# Recognizing a Charged, Aromatic Helical Surface: A Nanobody against a DUF6624 Protein

## The chemical problem

The target is a DUF6624 domain-containing protein from *Streptomyces scopuliridis*. The surface considered here is built mostly from helices, with a few loops at its edge. It sets two problems at once. Arginines lie close to aspartates and glutamates, so a charged binder side chain may find a partner or a repelling neighbor within a short distance. Between these charges lie tyrosines, tryptophans and valines, which call for close nonpolar packing.

The binder is a nanobody, a single antibody domain that makes contact mainly through three loops, CDR1, CDR2 and CDR3. Its residues are numbered sequentially along the chain. Every structure and every effect described below is computed, not measured; the effects are likely, but they remain unverified.

Target sequence: MPDNETLQNSSPVQIASMTTILRRPDIARDLLDRAKSAEKNWAIPASSIAEATEAEVTSMREVDRVNAQVLRRIVSLHGWPGRSLVGTEAAQAALAIALHADHDPPFQRTLLRMLYAAVQLGEATPAQWAHLYDRWLIHDQRVQVYGTQYRYRSAGLEPHPITDPEHLDRRRASVGLPPYEEQAYAARQHHTRQPEPHRPVPHQ

Starting nanobody sequence: DVQLQASGGGSVQAGGSLRLSCVASQNFFDFTTLGWYRQVPGSQRERVALIYTYSTEYAGSVEGRFTISRDNAKNSIYLQMNNLKPEDSAVYYCRAEHRKAYWGQGTQVTVSS

Folding the sequences together gives this model.
């Protein structure tokens, strides 16, 4: 994928003519398309989900399941789809799909291990790892470490419990995340989805 | 279940050094927090050092003198203790956090003046 500059309010001329040499541009396009298609479901506020029909909720969850199956095949053949394989933006799309694979916690754990290895090789970032790490912990009924996961309650958006909150920002800095209160403020302003069970907060 | 075996304690004079080791029976990948605690008889265990995937934390009393590290290939964590003081004398326990806390059996450190 072309880097961030290609997607920012460029000329109305089609951006597709700019090409970055990736090892698997076909996989990059597939990941980007799937994440884009699913993004509407991930951005839905908890109040709007409460009004959705059972069929609509089932359809949203099926999209996440199918995307997870596609990601499973990709990682089985190539490992974590990192920046050299698919580019930075498509790697971020892969992370989004992994974060919404809540129906399959063992798979999320497998992805977490692959993502860790990718970070060591410079193919992914510690911040990407931290998001999936917290997500996996929450679904393993454990306390998150980096404060990246939120849930929607009657009183509004709140974080899942965080271990040792007095030292949270030092841990966040060690993985390249902004201070917790900066992220929490932004999350509340974007009407983030309820993180249960298939609607995590979509970003950092 | 996770089993942790701590070793490396002993007796040294003040100003000396020791290196503690703790070996786990399972891969450390699944643990959130690994660390060292210590206990003097009649007192509560106190946190000495913690290690996360990308960071470490220390009690103020040992900062600058102790260093925690990990070796994922050996499923081990270590505590390098330098410039030891008599008040560092204690039983040292390693701890690993998973769904619950797991503790090693402890290793005695004795620092004489």
């Amino acid at each position: 994928m072309p880097d961030n500059e290609t997607l920012q309010n460029s000329s109305p001329v089609q951006i597709a003519s700019m090409t970055t040499i990736l090892r698997r541009p076909d996989i990059a396009r597939d990941l980007l398309d799937r994440a884009k298609s699913a993004e509407k479901n991930w951005a839905i506020p908890a109040s709007s989900i409460a009004e959705a029909t059972e069929a609509e909720v089932t359809s949203m969850r099926e999209v996440d399941r199918v995307n997870a199956q596609v990601l499973r095949r990709i990682v089985s053949l190539h490992g974590w789809p990192g920046r050299s394989l698919v580019g930075t933006e498509a790697a971020q799309a892969a992370l989004a799909i992994a974060l919404h694979a809540d129906h399959d916690p063992p798979f999320q754990r497998t992805l977490l291990r692959m993502l860790y290895a990718a970070v060591q090789l410079g193919e992914a970032t510690p911040a990407q790892w931290a998001h999936l790490y917290d997500r996996w912990l929450i679904h393993d009924q454990r306390v998150q470490v980096y404060g990246t996961q939120y849930r929607y309650r009657s009183a509004g958006l709140e974080p899942h419990p965080i271990t040792d909150p007095e030292h949270l920002d030092r841990r966040r800095a060690s993985v390249g995340l902004p201070p917790y209160e900066e992220q929490a403020y932004a999350a509340r302003q974007h009407h983030t989805r309820q993180p249960e069970p298939h609607r995590p907060v979509p970003h950092q | 279940d996770v089993q942790l075996q701590a070793s490396g304690g002993g007796s040294v004079q003040a100003g000396g050094s020791l290196r503690l080791s703790c070996v786990a029976s399972q891969n450390f990948f699944d643990f959130t927090t690994l660390g060292w605690y210590r206990q003097v008889p009649g007192s509560q265990r106190e946190r000495v050092a913690l290690i996360y995937t990308y960071s470490t934390e220390y009690a103020g009393s040992v900062e600058g003198r102790f260093t925690i590290s990990r070796d994922n290939a050996k499923n081990s964590i270590y505590l390098q203790m330098n410039n030891l003081k008599p008040e560092d004398s204690a039983v040292y326990y390693c701890r690993a956090e998973h769904r619950k806390a797991y503790w090693g059996q402890g290793t005695q450190v004795t620092v004489s003046s």

In the starting model, the binder's Asp30 (CDR1) and Arg99 (CDR3) form salt bridges with the target's Arg109 and Asp140. The binder's Tyr52, Thr53 and Tyr54 (CDR2) pack against nonpolar and aromatic parts of the target. This design is the first reference. Each new design is compared with the reference of the moment, and replaces it only if predicted to bind better.

## Tyr52Phe + Arg99Leu

Judged against the reference, Tyr52Phe + Arg99Leu is predicted to confer greatly diminished binding to the target. In the reference, Tyr52 packs on the target's Val145 and Arg171, while Arg99 pairs with Asp140 and packs on Arg142. The model finds no dependable placement for the new design, so its contacts cannot be read. Leucine carries no charge to pair with Asp140, which may contribute, but the two substitutions are not separated here. The reference stays.

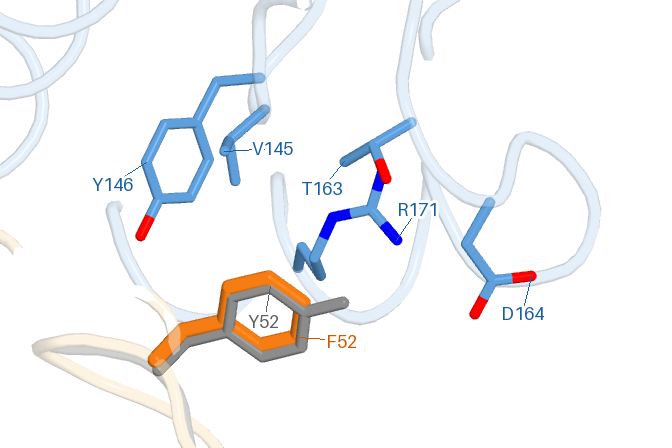
Close-up of Tyr52Phe, with the old side chain in gray, the new one in orange, and the target's Val145, Tyr146, Thr163, Asp164 and Arg171 in blue. The close-ups each come from a single predicted structure, whose polar contacts are dashed; the text follows the consensus of the predictions, so the two can differ.

## Thr32Tyr + His98Tyr

The Thr32Tyr + His98Tyr change seems, in the model, to hurt badly. Thr32, in CDR1, packs on the target's Leu137 and Val145. His98, in CDR3, packs on Arg142 and also reaches it through a backbone hydrogen bond. With both replaced by tyrosine, the predicted binding arrangement is no longer reliable. Two bulkier side chains may be too large for these places, though which one matters more is unknown. The reference is unchanged.

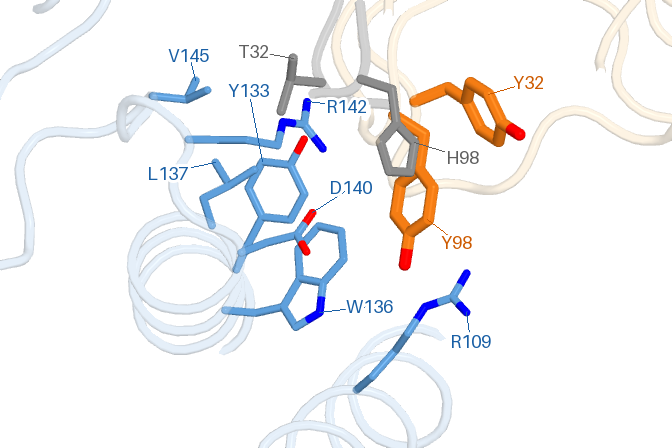
Close-up of His98Tyr and Thr32Tyr, with the target's Arg109, Tyr133, Trp136, Leu137, Asp140, Arg142 and Val145.

## Tyr52Phe + Tyr54Leu

With Tyr52Phe + Tyr54Leu on the binder, predicted binding is down from the reference. Phe52 keeps its predecessor's packing on the target's Val145 and Arg171. At position 54, also in CDR2, leucine keeps Pro126, Trp129 and Val175 but exchanges Val119 for Tyr116. Elsewhere, the binder's Glu57 gains packing on Arg171 and its Phe29 loses Leu112. These contacts are nearly balanced and do not explain the decline. The reference is retained.

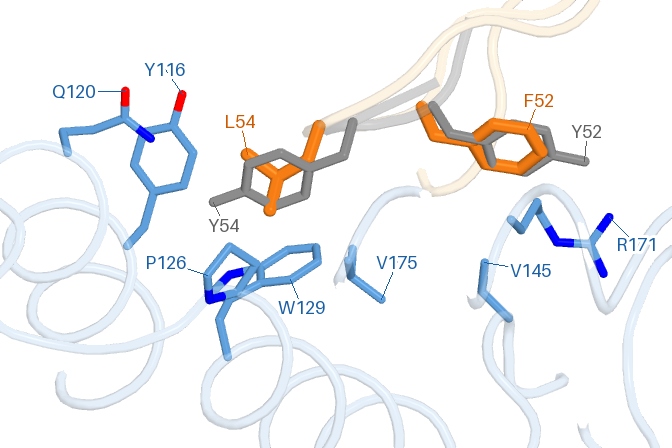
Close-up of Tyr54Leu and Tyr52Phe, with the target's Tyr116, Gln120, Pro126, Trp129, Val145, Arg171 and Val175.

## Thr53Pro + His98Leu

Following Thr53Pro + His98Leu, the target is expected to be bound about as well as by the reference. Pro53 packs on the target's Tyr116 and Trp129, just as Thr53 does. Leu98 gives up the backbone hydrogen bond to Arg142 and only grazes that residue. The binder's Thr32 and Arg99 also lose packing, on Val145 and Arg142 respectively, while its Glu63 gains a salt bridge with Arg170. That new charge pair may offset the losses. Without a gain, the reference stands.

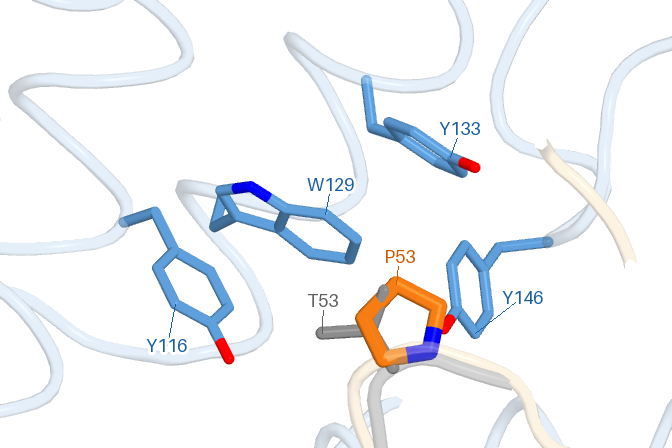
Close-up of Thr53Pro, with the target's Tyr116, Trp129, Tyr133 and Tyr146.

## Tyr52Phe + His98Leu

Judged against the reference, Tyr52Phe + His98Leu is predicted to confer no real change in binding to the target. Phe52 again packs on the target's Val145 and Arg171. Leu98 this time keeps the backbone hydrogen bond to Arg142 but loses the side-chain packing. Phenylalanine differs from tyrosine only by a hydroxyl group, so retaining the aromatic ring may be enough at position 52. The reference carries on.

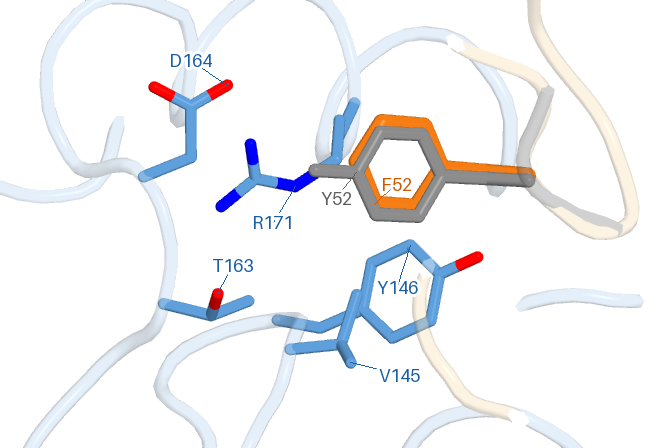
Close-up of Tyr52Phe, with the target's Val145, Tyr146, Thr163, Asp164 and Arg171.

## Asp30Ser + Arg99Gln

The Asp30Ser + Arg99Gln change seems, by prediction, to hurt severely. In the reference, Asp30 forms a salt bridge with the target's Arg109 and a backbone hydrogen bond to Arg142; Arg99 pairs with Asp140. The new design has no trustworthy modelled placement. Serine and glutamine are polar but uncharged, so neither salt bridge can be rebuilt, a likely reason for the loss. The share due to each substitution remains open, and the reference does not change.

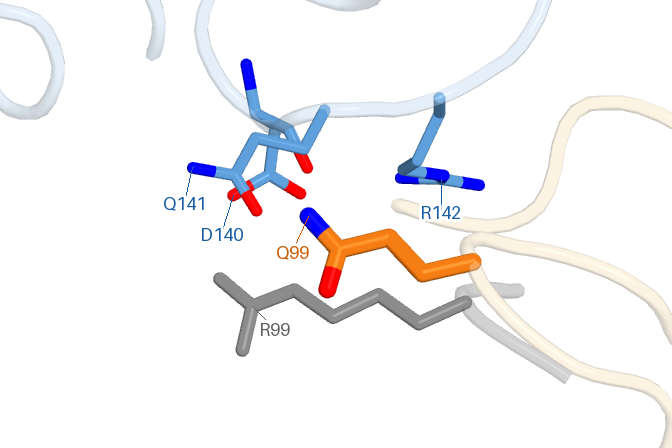
Close-up of Arg99Gln, laid onto the earlier design's pose, with the target's Asp140, Gln141 and Arg142.

## Tyr54Met

With Tyr54Met on the binder, predicted binding is up from the reference. Tyr54 packs on the target's Val119, Pro126, Trp129 and Val175. Met54 keeps three of these, exchanging Pro126 for Tyr116. The gain comes even though the binder's Phe29 loses Leu112 and its Glu57 loses His167. Methionine's long, flexible, nonpolar side chain may adapt well to this mixed aromatic and aliphatic surface. As the only substitution, it accounts for the predicted gain, and the Tyr54Met design becomes the reference.

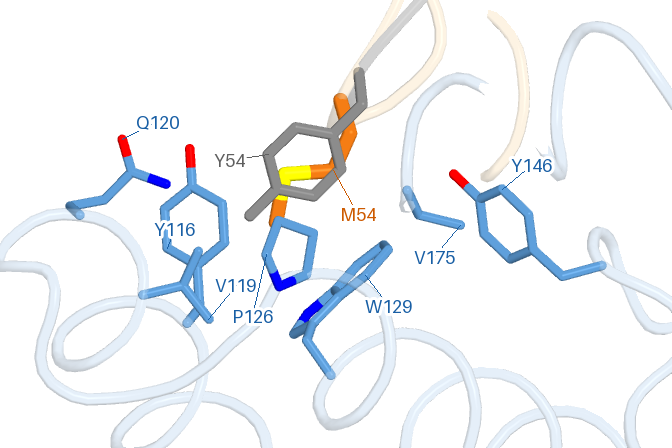
Close-up of Tyr54Met, with the target's Tyr116, Val119, Gln120, Pro126, Trp129, Tyr146 and Val175.

## Thr53Pro

Following Thr53Pro, the target is expected to be bound about as well as by the reference. Thr53 sits beside Met54 and packs on the target's Tyr116 and Trp129. Pro53 stays on Trp129, adds Tyr133, and meets Tyr116 through a backbone hydrogen bond instead of packing. Proline is compact and nonpolar, which probably lets it keep company with these aromatic residues. The reference remains the Tyr54Met design.

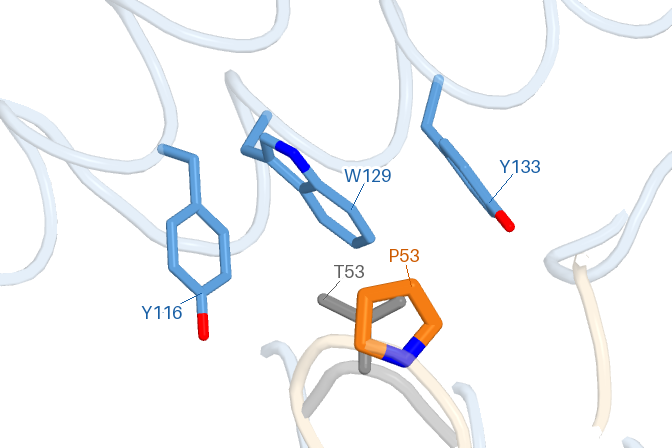
Close-up of Thr53Pro, with the target's Tyr116, Trp129 and Tyr133.

## Thr53Asn

Judged against the reference, Thr53Asn is predicted to confer greatly diminished binding to the target. Asn53 still packs on the target's Trp129 and gains a hydrogen bond to Tyr133, but the packing on Tyr116 is gone. The larger, more polar amide may suit this aromatic patch poorly. Even so, the contacts alone do not account for so large a predicted loss. The reference is kept.

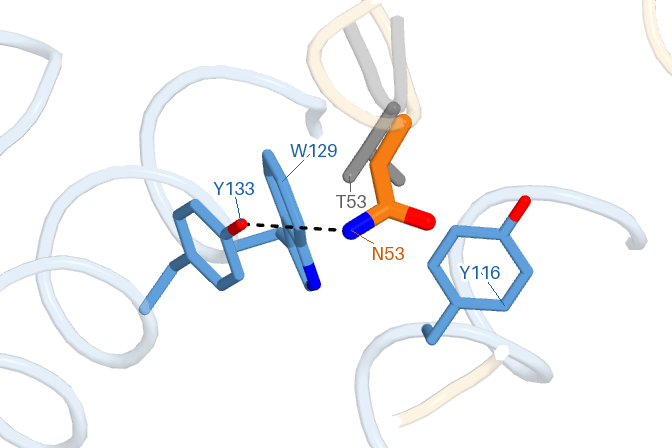
Close-up of Thr53Asn, with the target's Tyr116, Trp129 and Tyr133.

## Thr32Ser + Thr53Pro

The Thr32Ser + Thr53Pro change seems, in the model, to do nothing of note. Ser32 merely skims the target's Tyr133, Arg142 and Val145, where Thr32 packs on Leu137 and Val145. Pro53 packs on Trp129 and Tyr133. Meanwhile the binder's Glu57 gains both packing and a salt bridge with Arg171. This charge pair may compensate for serine's smaller nonpolar surface. The reference is still the Tyr54Met design.

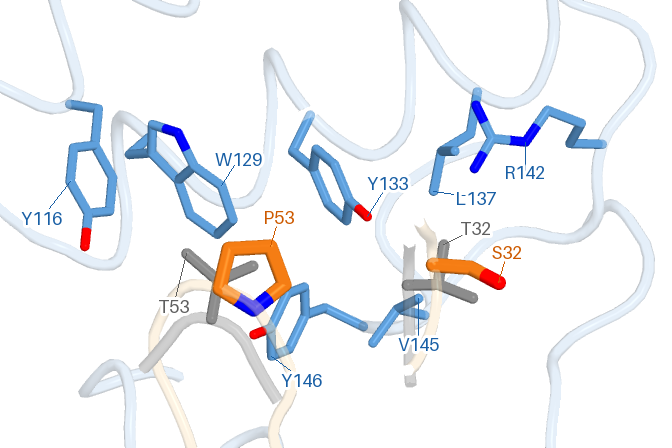
Close-up of Thr53Pro and Thr32Ser, with the target's Tyr116, Trp129, Tyr133, Leu137, Arg142, Val145 and Tyr146.

## Phe29Asp + Tyr52Phe

With Phe29Asp + Tyr52Phe on the binder, predicted binding is up from the reference. Phe29, in CDR1, packs on the target's Arg113; Asp29 makes no steady contact. Phe52 preserves the packing on Val145 and Arg171. Elsewhere, the binder's Asp30 gains packing on Trp136 and its Glu57 a salt bridge with Arg171. The binder's Arg47 trades its salt bridge with Asp164 for packing on His167. The new Glu57 salt bridge may help, but the gain cannot be assigned to either substitution. This design becomes the reference.

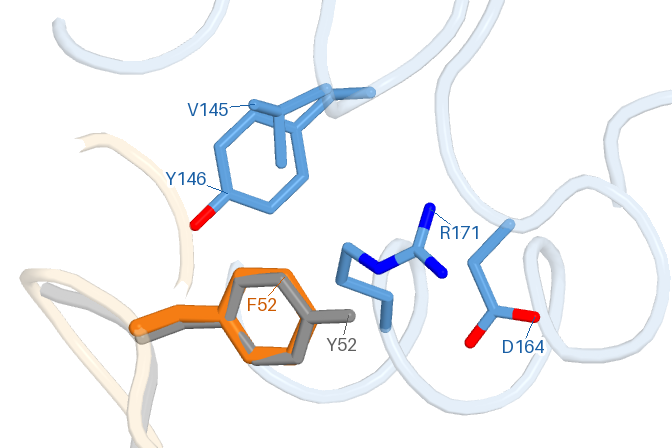
Close-up of Tyr52Phe, with the target's Val145, Tyr146, Asp164 and Arg171.

## Glu57Leu

Following Glu57Leu, the target is expected to be bound far worse than by the reference. Glu57, in CDR2, forms a salt bridge with the target's Arg171, although the like-charged Asp164 is close by. With leucine, the model has no dependable placement to offer. Leucine cannot form the salt bridge, and it seems that relieving the repulsion from Asp164 does not make up for this. The reference holds.

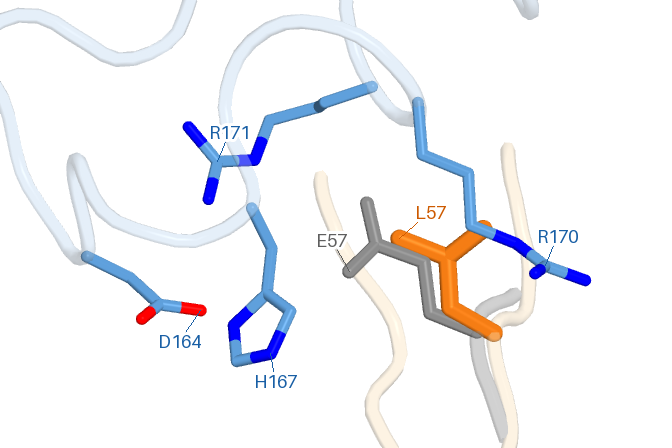
Close-up of Glu57Leu, laid onto the earlier design's pose, with the target's Asp164, His167, Arg170 and Arg171.

## Asp30Glu + Phe31Pro

Judged against the reference, Asp30Glu + Phe31Pro is predicted to confer greatly diminished binding to the target. Glu30 keeps the packing on the target's Trp136, but the salt bridge with Arg109 and the backbone hydrogen bond to Arg142 disappear. Pro31, like Phe31, only brushes Tyr133 and Arg142. The binder's Thr32 loses Leu137. Glutamate has the same charge as aspartate but is longer, and that added length may not suit this site. Proline's contribution cannot be separated, and the reference is unaltered.

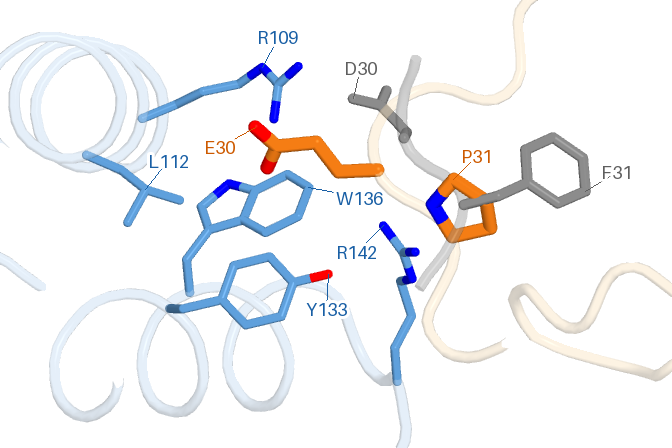
Close-up of Asp30Glu and Phe31Pro, with the target's Arg109, Leu112, Tyr133, Trp136 and Arg142.

## His98Glu

The His98Glu change seems, by prediction, to hurt badly. His98 packs on the target's Arg142, whereas Glu98 hardly meets it and forms no salt bridge, despite the opposite charges. The binder's Arg47 regains its salt bridge with Asp164 but loses His167. The binder's Asp30 loses Trp136, and its Glu97 loses a hydrogen bond to Thr163. These scattered losses may contribute, though they do not clearly explain the size of the effect. The reference stays in place.

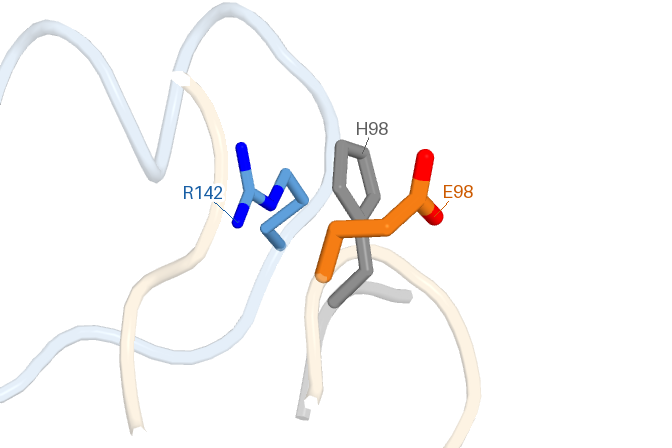
Close-up of His98Glu, with the target's Arg142.

## Glu57Lys + Arg99His

With Glu57Lys + Arg99His on the binder, predicted binding is far down from the reference. Glu57 pairs with the target's Arg171. Arg99 forms a salt bridge with Asp140, a side-chain hydrogen bond to that residue's backbone, and packing on Arg142. The new design yields no reliable placement. Lysine would bring a positive charge towards Arg171, so repulsion is a plausible cause, but the effect of histidine is not isolated. The reference persists.

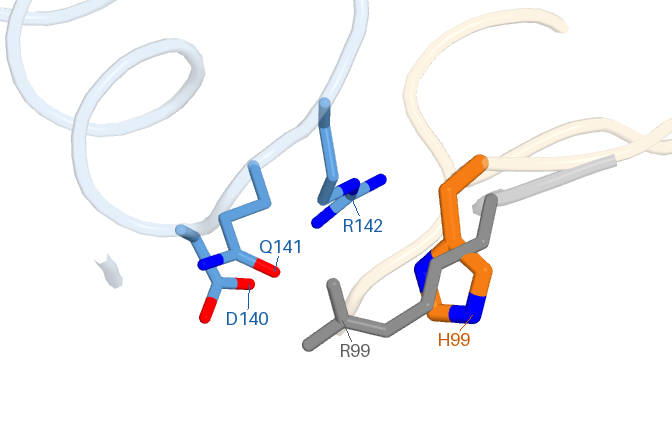
Close-up of Arg99His, laid onto the earlier design's pose, with the target's Asp140, Gln141 and Arg142.

## Thr33Ser + Glu97Leu

Following Thr33Ser + Glu97Leu, the target is expected to be bound better than by the reference. Thr33, in CDR1, lightly touches the target's Thr163; Ser33 lightly touches Asp164 instead. In CDR3, Glu97's hydrogen bond to Thr163 gives way to packing by Leu97. The binder's Asp30 gains a salt bridge with Arg142, though near the like-charged Asp140, and loses Trp136. The binder's Thr32 gives up Leu137 and Val145 for a hydrogen bond to Arg142. The new polar contacts with Arg142 may outweigh the lost packing; neither substitution can claim the gain alone. This design becomes the reference.

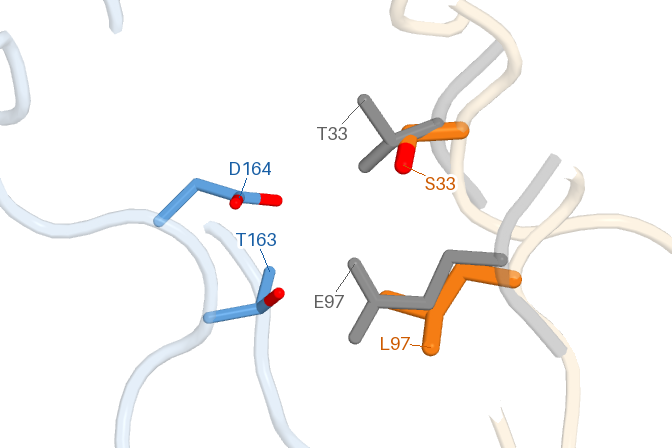
Close-up of Glu97Leu and Thr33Ser, with the target's Thr163 and Asp164.

## The final design

The last reference is the best design overall, and is predicted to bind far better than the starting nanobody. It carries Phe29Asp, Thr33Ser, Tyr52Phe, Tyr54Met and Glu97Leu.

Final nanobody sequence: DVQLQASGGGSVQAGGSLRLSCVASQNFDDFTSLGWYRQVPGSQRERVALIFTMSTEYAGSVEGRFTISRDNAKNSIYLQMNNLKPEDSAVYYCRALHRKAYWGQGTQVTVSS

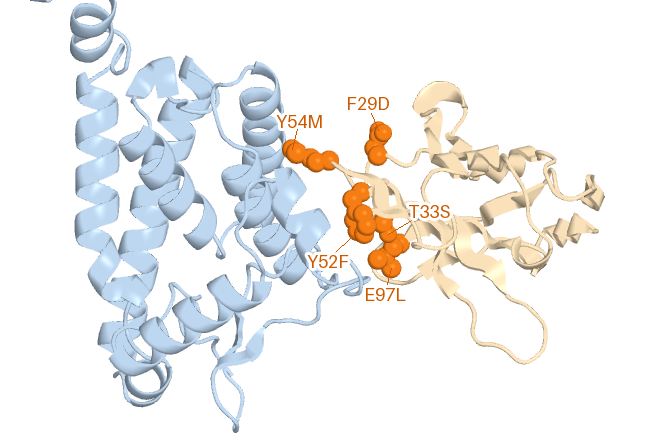
The whole final complex, with the target in pale blue, the binder in pale orange, and the side chains that differ from the start as orange spheres.

## What this target wants from a binder

The predictions favor matched charges at the rim of the site. Position 57 calls for an acidic side chain facing the target's Arg171: leucine alone is predicted to be very costly, and lysine fails in a pair. Aspartate at position 30 serves Arg109 and, in the final model, Arg142. Arginine at position 99 serves Asp140. Every replacement tried at positions 30 and 99 does badly, but always alongside another substitution, so their individual importance is probable rather than shown.

Between the charges, the predictions favor fitted packing. Methionine at position 54 is the best-supported choice, since it improves on tyrosine by itself; leucine does worse, though only in a pair. Position 53 accepts threonine or proline against Trp129, while asparagine is best avoided. Position 52 appears to need an aromatic ring, and phenylalanine keeps the contacts of tyrosine, though it is never tested alone.

At position 98, histidine is the safest choice. Leucine is tolerated in two pairs, glutamate is strongly disfavored, and tyrosine is doubtful. Position 32 seems to suit a small side chain: serine is tolerated in a pair, whereas tyrosine appears in a failed one. Aspartate at 29, serine at 33 and leucine at 97 belong to improved pairs, so their separate value is unknown.

The general lesson is to keep the charge pairs, fit the nonpolar patch closely, and avoid assuming that an opposite charge or an extra hydrogen bond will help. In these predictions, His98Glu and Thr53Asn offer exactly those attractions, and both fare far worse.